Designing a minibinder against a DUF2591 protein from Cupriavidus

The surface this binder covers is a patchwork of loops and strands on a DUF2591 domain-containing protein from Cupriavidus, with hydrophobic side chains set among charged ones. The binder, a helical protein of 76 residues, meets it with its fourth and fifth helices.

The target sequence: MKVSEIDGPLLDYWAAKAEWGDAKIVDGDVLGGAGSDWVGRPFSPTTLWAQAGPLIEKERIKLLPPEADRLVWLAEVGQAQGLDASPLVAAMRAFVAAKFGEEVPAE

The starting design: GVEALRKEIEKIYNNEEIIRDPKKFASKMAAIAKEVIPLKKEEKPEIYKELRKLIDKLDRADIKAVVAVEEKLRKQ

Structure prediction before any mutation:
């Protein structure tokens, strides 16, 4: 799967794996990792600023809004990039790509 | 040219049938990308402005096509 094409719970899942090394989905909800503020609770950084914000700060995710030469949000983590109409989806794509590269297993 | 592209984007903007059909929308976006690539650097901002107006109307299925266009344009 191309990281540039995943979103929603699947992107939340890979963000959890990037952050904690493991991830669970229970009844469609990705759960927060052990030792986190979200342990055992729904984790959706692609939609919740309260969950994404600490990750953006910690990982120093650069966020660039749409401009004269850019159609959507661009996020950057080192050399990795994420694109989307949502700044949170863009940020999580960049974070996941920085950890795992441009493609991840379909599982 | 720029005027032809602007008119084509406006037609998509005013056509809910295309916007609500992800396959038709993706086909139109791919065609637009091919016409944007050869434009002069100074001509692209006007087209990007019109495309951003269209993006405000889109759902997630259509946004995938826009991201694909952006990736293609950034590789140029």
């Amino acid at each position: 799967m191309k990281v540039s094409e995943i979103d929603g719970p699947l992107l939340d899942y890979w963000a959890a794996k990037a952050e904690w090394g493991d991830a669970k989905i229970v009844d469609g909800d990705v759960l927060g990792g052990a030792g986190s503020d979200w342990v055992g609770r729904p984790f959706s950084p692609t939609t919740l600023w309260a969950q994404a914000g600490p990750l953006i700060e910690k990982e120093r995710i650069k966020l660039l809004p749409p401009e004269a030469d850019r159609l959507v949000w661009l996020a950057e983590v080192g050399q990795a990039q994420g694109l989307d109409a949502s700044p949170l989806v863009a940020a999580m794509r960049a974070f996941v790509a920085a950890k795992f590269g441009e493609e991840v297993p379909a599982e | 040219g720029v005027e032809a592209l602007r008119k084509e984007i406006e037609k998509i903007y005013n056509n809910e049938e295309i916007i609500r059909d992800p396959k038709k929308f993706a086909s139109k976006m791919a065609a637009i990308a091919k016409e944007v690539i050869p434009l002069k650097k100074e001509e692209k901002p006007e087209i990007y402005k019109e495309l951003r107006k269209l993006i405000d109307k889109l759902d997630r299925a259509d946004i995938k096509a826009v991201v694909a266009v952006e990736e293609k344009l950034r590789k140029q």

All structures and outcomes here are computed by a predictive model, not measured in an experiment. Each variant makes one replacement in the incumbent, the best design so far, and is compared with it.

The first variant changes the binder's glutamate 70 to tyrosine. Glu70, on the fifth helix, packs against the target's Arg70, Val72 and Leu83 and hydrogen-bonds to the backbone of Leu71. The replacement is predicted to be strongly deleterious. No reliable binding arrangement emerges, perhaps because a bulky ring cannot reproduce the glutamate's fit against that backbone.

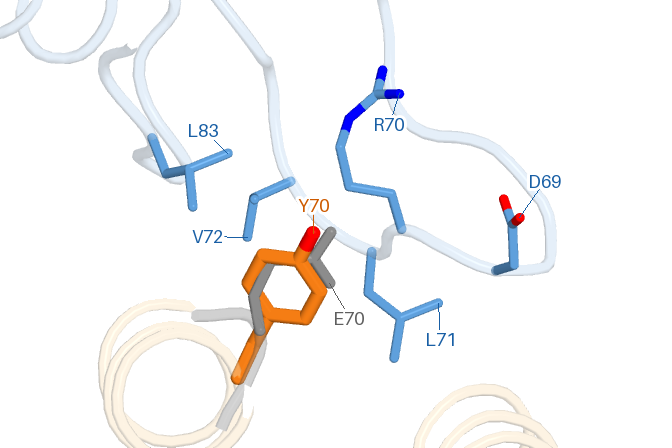
Glutamate 70 to tyrosine near the target's Arg70, Leu71, Val72 and Leu83, with the old side chain gray, the new one orange and target residues blue. Each close-up shows one of several predicted models, with close polar atoms joined by dashes; the text follows the consensus of the predictions, so the two can differ.

On the fourth helix, leucine 51 to lysine alters a residue that rests against the target's Leu71. This variant is far less likely to bind, by the model, which cannot place it with confidence. A charged amine is probably a poor neighbor for that hydrophobic side chain.

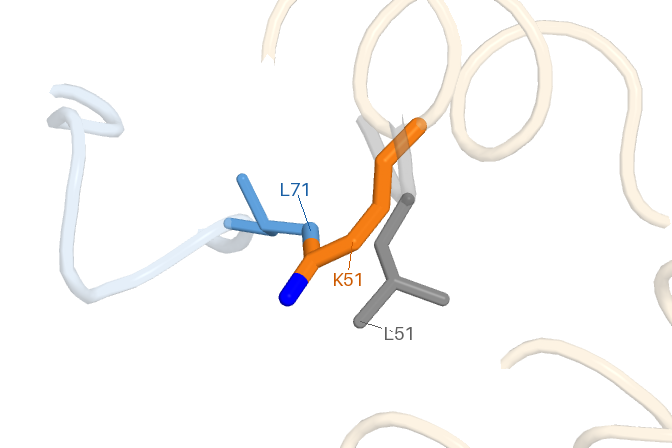
Leucine 51 to lysine beside the target's Leu71.

Isoleucine 63 to valine trims a fifth-helix side chain that touches the target's Ala85. The change is expected to reduce affinity. Valine still reaches Ala85, but the binder's neighboring Lys64 loses contact with the target's Glu5, suggesting that the extra carbon helps seat this stretch of helix.

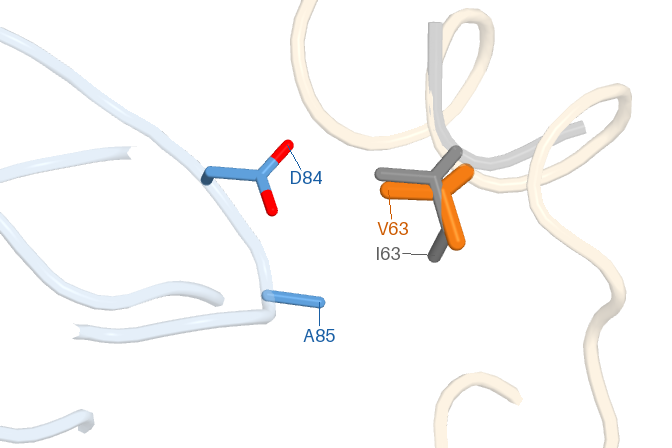
Isoleucine 63 to valine near the target's Asp84 and Ala85.

The binder's Tyr48 lies across the target loop running from Ala68 to Leu71. Changing tyrosine 48 to valine is predicted to destabilize the complex severely. The model finds no convincing pose, plausibly because a short, branched side chain cannot cover the loop as the ring does.

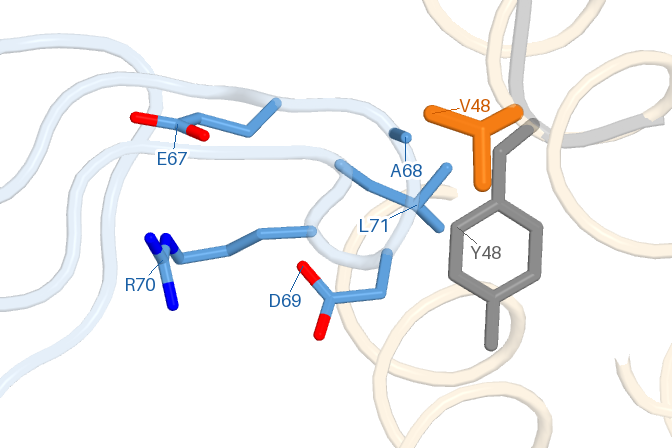
Tyrosine 48 to valine, overlaid on the earlier pose, with the target's Glu67 through Leu71.

Next is arginine 74 to methionine. Arg74, near the binder's C-terminus, packs against the target's Leu74 and Leu83 and sits close to its positively charged Arg70. The replacement is expected to enhance affinity, and this variant becomes the incumbent. Methionine keeps both leucine contacts, while the binder's Glu70 now also packs against the target's Leu71. The likely benefit is a hydrophobic side chain that suits the leucines without repelling Arg70.

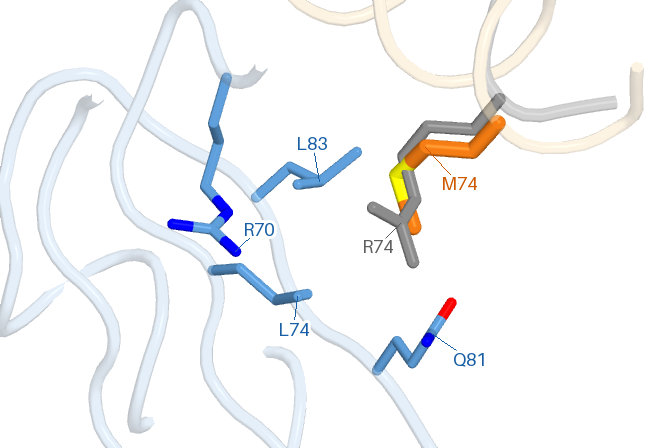
Arginine 74 to methionine among the target's Arg70, Leu74, Gln81 and Leu83.

Valine 67 to arginine involves another fifth-helix residue that leans on the target's Leu83. The result is expected to be a much weaker binder. Its placement is uncertain, and a long, charged side chain may simply not fit where a compact hydrophobic one sits.

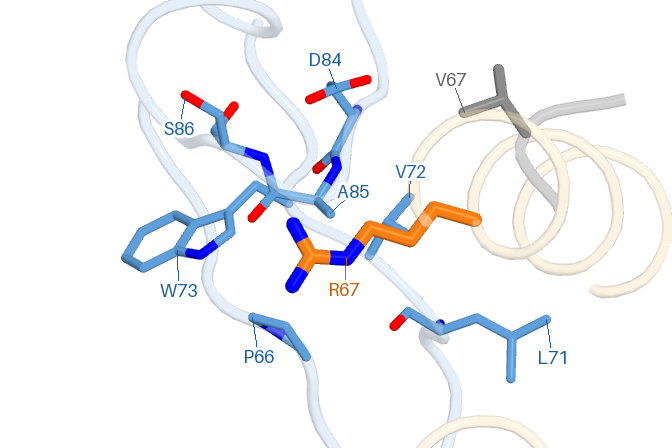
Valine 67 to arginine, overlaid on the earlier pose, near the target's Leu71, Val72, Asp84 and Ala85.

Leucine 51 to alanine shortens the binder's side chain facing the target's Leu71. The model rates this variant as far less likely to bind. Alanine still touches Leu71, but the binder's Arg52 and Glu70 stop packing against it, and Arg52 loses its hydrogen bond to the backbone of the target's Arg70. Position 51 seems to need enough bulk to organize its neighbors.

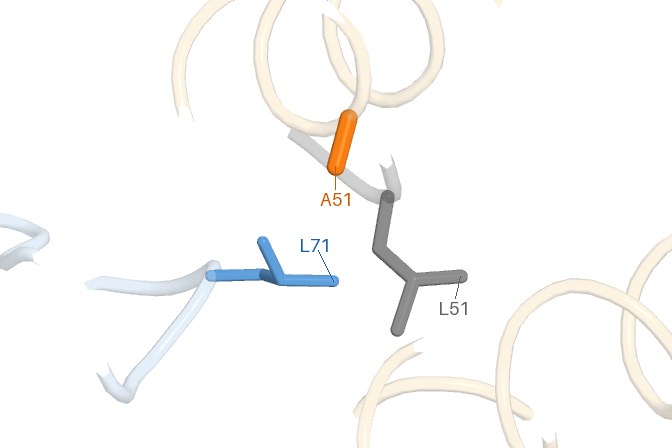
Leucine 51 to alanine beside the target's Leu71.

Leucine 51 to isoleucine moves the branch in that same side chain, which faces the target's Leu71, without changing its size. This is predicted to be beneficial, and the variant takes over as incumbent. Ile51 retains the contact, and the binder's Pro45 now meets the target's Ala68. However, the binder's Ile55 leaves Leu71, and its Glu71 loses a hydrogen bond to the target's Ser4. These mixed changes do not clearly explain the gain.

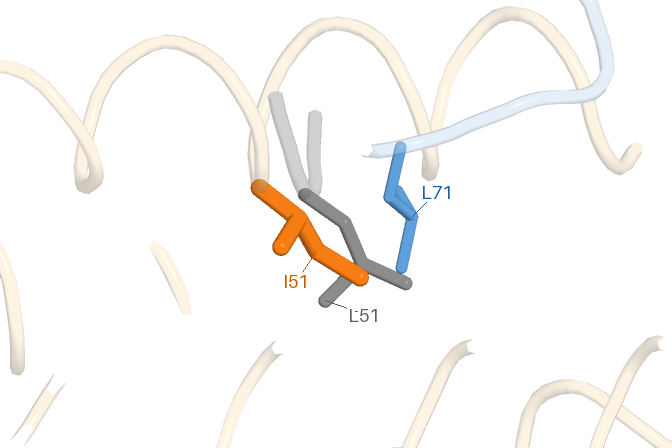
Leucine 51 to isoleucine beside the target's Leu71.

Lysine 11 to glutamate reverses a charge on the binder's first helix, at a position with no stable target contact. The replacement is predicted to be neutral and is not kept. Glutamate makes no lasting contact either, which probably explains the indifference.

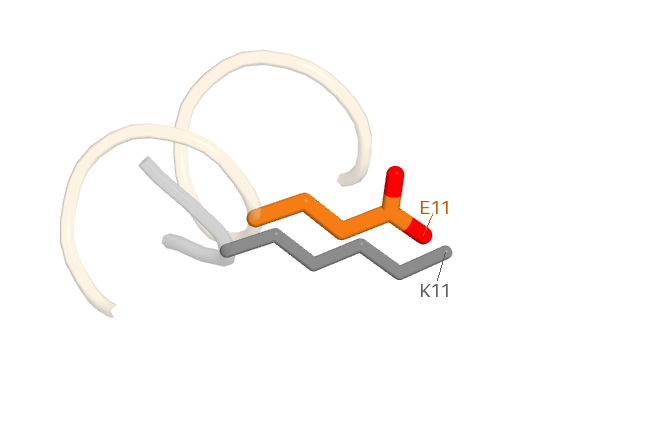
Lysine 11 to glutamate, with no target residue close enough to draw.

With glutamate 70 to valine, the replaced residue is the one that bonds to the target's Leu71 backbone and packs among Arg70, Leu71, Val72 and Leu83. A large drop in affinity is expected. No dependable pose results. Valine might seem suited to such hydrophobic neighbors, but its side chain cannot make the hydrogen bond.

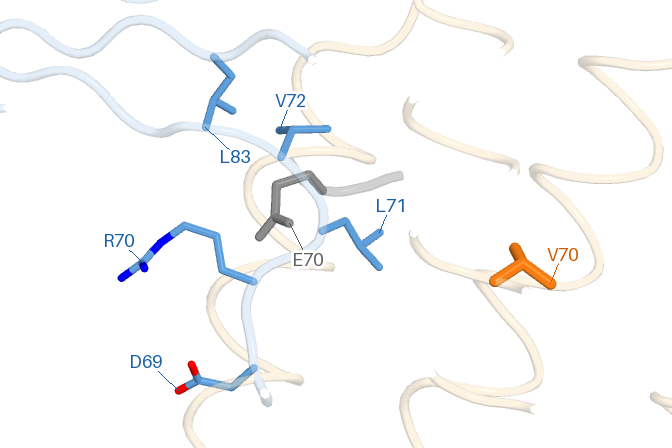
Glutamate 70 to valine, overlaid on the earlier pose, with the target's Asp69 through Val72 and Leu83.

Isoleucine 51 to phenylalanine puts an aromatic ring in place of the branched chain touching the target's Leu71. It is predicted to destabilize the complex greatly. The ring touches Leu71, but the binder's Arg52 no longer does. Taken with alanine, this suggests a space that favors a medium-sized hydrophobic residue.

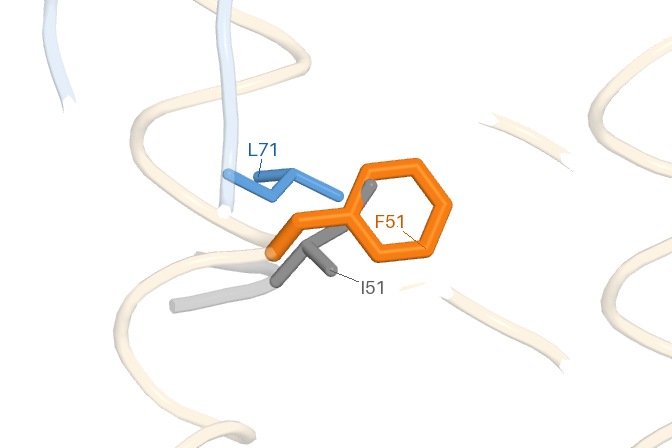
Isoleucine 51 to phenylalanine beside the target's Leu71.

The binder's Met74 lies against the target's Leu74 and Leu83. Changing methionine 74 to glutamine is expected to give a weaker binder. Glutamine only grazes those leucines and Gln81. Although similar in length, its polar amide probably packs less well here than methionine's nonpolar tip.

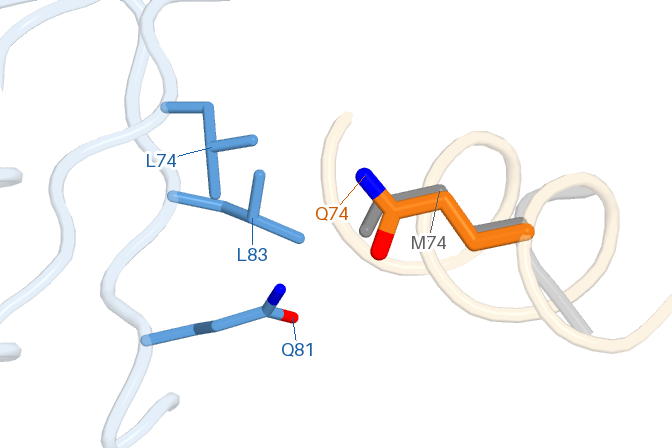
Methionine 74 to glutamine near the target's Leu74, Gln81 and Leu83.

Arginine 60 to isoleucine changes a fifth-helix residue that forms salt bridges with the target's Asp7 and Asp84, while lying near its like-charged Arg93. The prediction is strongly deleterious, with no trustworthy arrangement of the complex. Pairing with the aspartates apparently matters more than any repulsion from Arg93.

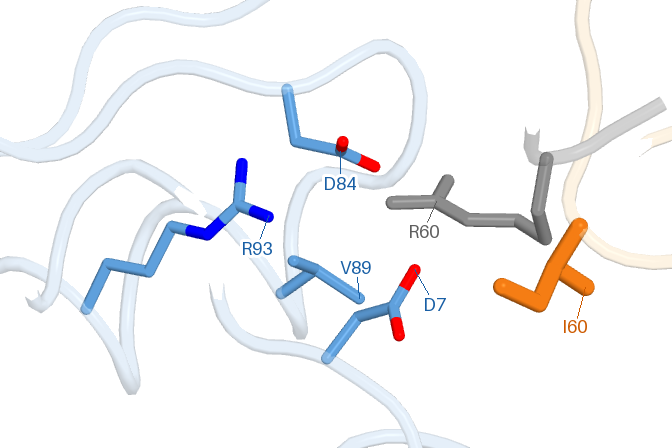
Arginine 60 to isoleucine, overlaid on the earlier pose, near the target's Asp7, Asp84, Val89 and Arg93.

Aspartate 56 to proline falls in the binder's fourth helix, at a residue with no persistent target contact. This variant is more likely to bind, by the model, and becomes the incumbent. Proline has no steady contact either, so the contacts offer no explanation. Its rigid ring might favor a useful backbone shape near the turn toward the fifth helix, but that is conjecture.

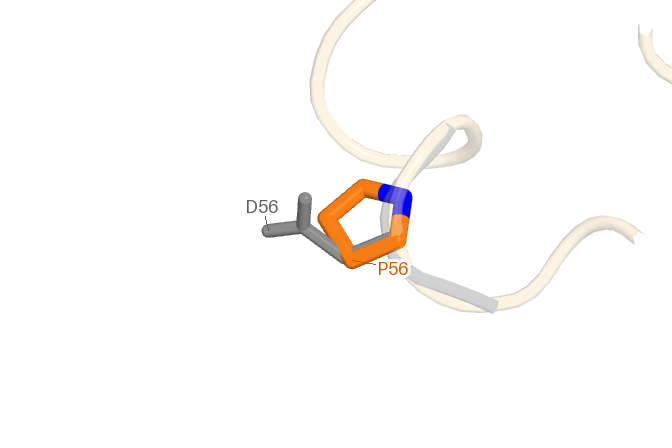
Aspartate 56 to proline, with no target residue close enough to draw.

Glutamate 70 to proline brings the same ring to the fifth helix, where Glu70 bonds to the target's Leu71 backbone and packs against the residues around it. The replacement is expected to reduce affinity sharply. The model cannot settle on a pose. Proline cannot supply the glutamate's hydrogen bond and may also distort the helix.

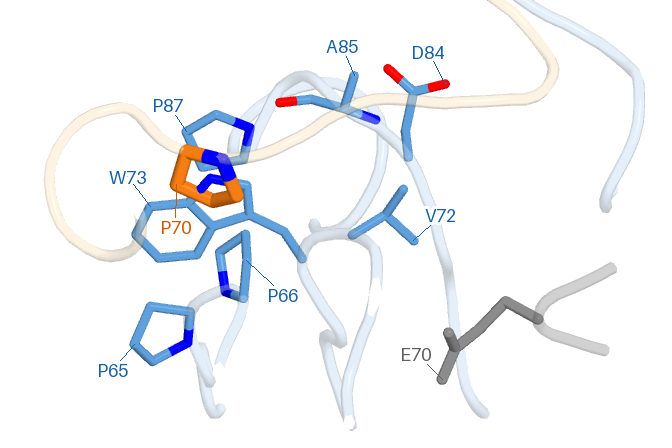
Glutamate 70 to proline, overlaid on the earlier pose, near the target's Pro66, Val72, Trp73 and Asp84.

In the incumbent, the binder's Lys64 packs against the target's Glu5 and forms a salt bridge with it. Lysine 64 to glutamate is predicted to destabilize the complex substantially. The new residue holds no steady target contact, as would be expected when an attractive charge pair becomes a repulsive one.

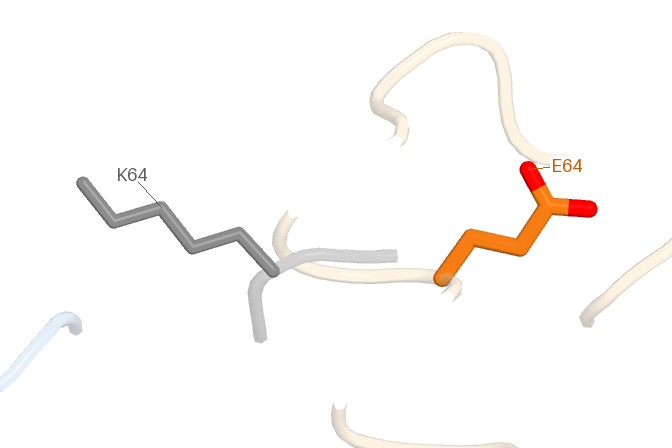
Lysine 64 to glutamate, with the old binder overlaid on the new pose and no target residue close enough to draw.

Methionine 74 to alanine shortens a side chain that, in the incumbent, rests on the target's Leu83. By the model, the variant is less likely to bind. Alanine makes no lasting contact. Together with glutamine, it suggests that this position benefits from both reach and hydrophobic character.

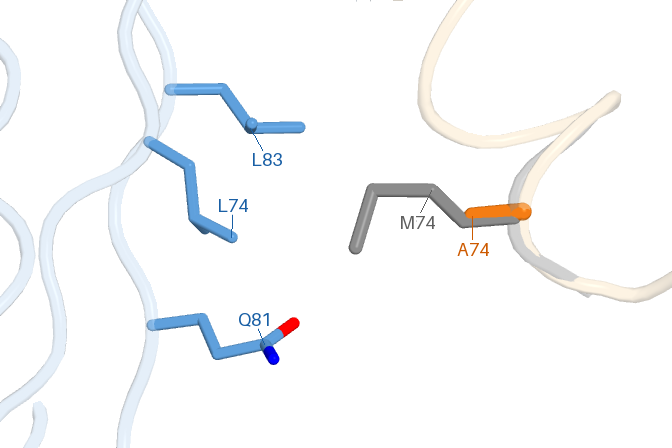
Methionine 74 to alanine near the target's Leu74, Gln81 and Leu83.

Tyrosine 48 to arginine replaces the ring that now packs against the target's Asp69 and Leu71. This is expected to make a far weaker binder. Arginine keeps both contacts and hydrogen-bonds to the Asp69 backbone, and the binder's Arg52 trades its bond to the target's Arg70 backbone for one to Ala68. Meanwhile, the binder's Pro45 and Arg60 lose their packing against Ala68 and Asp7, respectively. New hydrogen bonds seem unable to make up for the broad, flat ring.

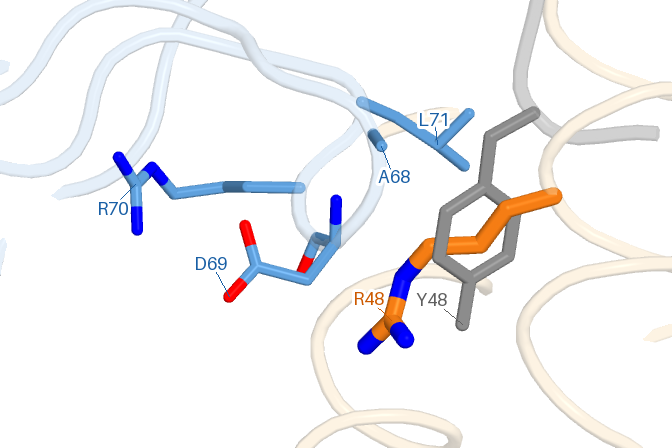
Tyrosine 48 to arginine with the target's Ala68 through Leu71.

Glutamate 70 to arginine reverses the charge of the binder residue that bonds to the target's Leu71 backbone and packs beside its Arg70. The change is predicted to be highly deleterious, and no credible pose appears. Arginine donates hydrogen bonds where glutamate accepts them, and it may also repel Arg70. Like the other replacements here, it probably cannot match glutamate's combination of shape and bonding.

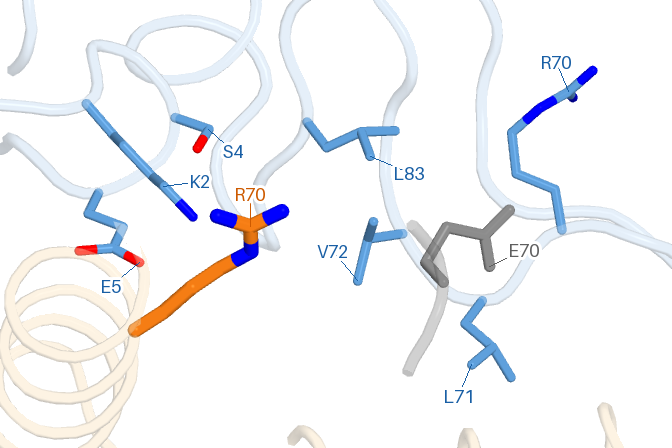
Glutamate 70 to arginine, overlaid on the earlier pose, near the target's Glu5, Arg70, Leu71, Val72 and Leu83.

The best design overall carries arginine 74 to methionine, leucine 51 to isoleucine and aspartate 56 to proline. Its interface is modelled with confidence, and it is expected to be a much stronger binder than the starting design.

The final sequence: GVEALRKEIEKIYNNEEIIRDPKKFASKMAAIAKEVIPLKKEEKPEIYKEIRKLIPKLDRADIKAVVAVEEKLMKQ

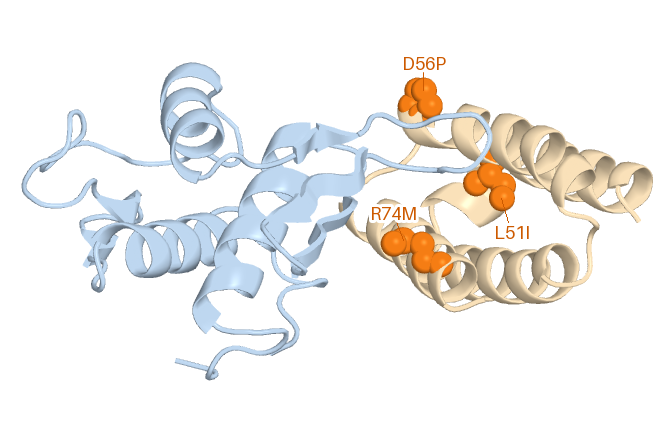
The final complex, with the target pale blue, the binder pale orange and the side chains that differ from the start as orange spheres.

The predictions favor a binder that surrounds the target's Leu71 and covers its Leu83. Around Leu71, they prefer tyrosine at binder position 48, a medium-sized hydrophobic residue at 51, with isoleucine the best tried, and glutamate at 70 to bond with the backbone. Arg52 also bonds to this loop, though it is never replaced. Against Leu83, they favor compact valine at 67 and long, nonpolar methionine at 74, while isoleucine at 63 suits the target's Ala85.

The target's acidic residues call for positive partners: arginine at binder position 60 for Asp7 and Asp84, and lysine at 64 for Glu5. Proline at 56 is favored without making a steady contact. The changes to avoid, by the model, are adding charge at 51 or 67, making 51 much smaller or larger, shortening 63 or 74, breaking the salt bridges, and giving up Tyr48 or Glu70.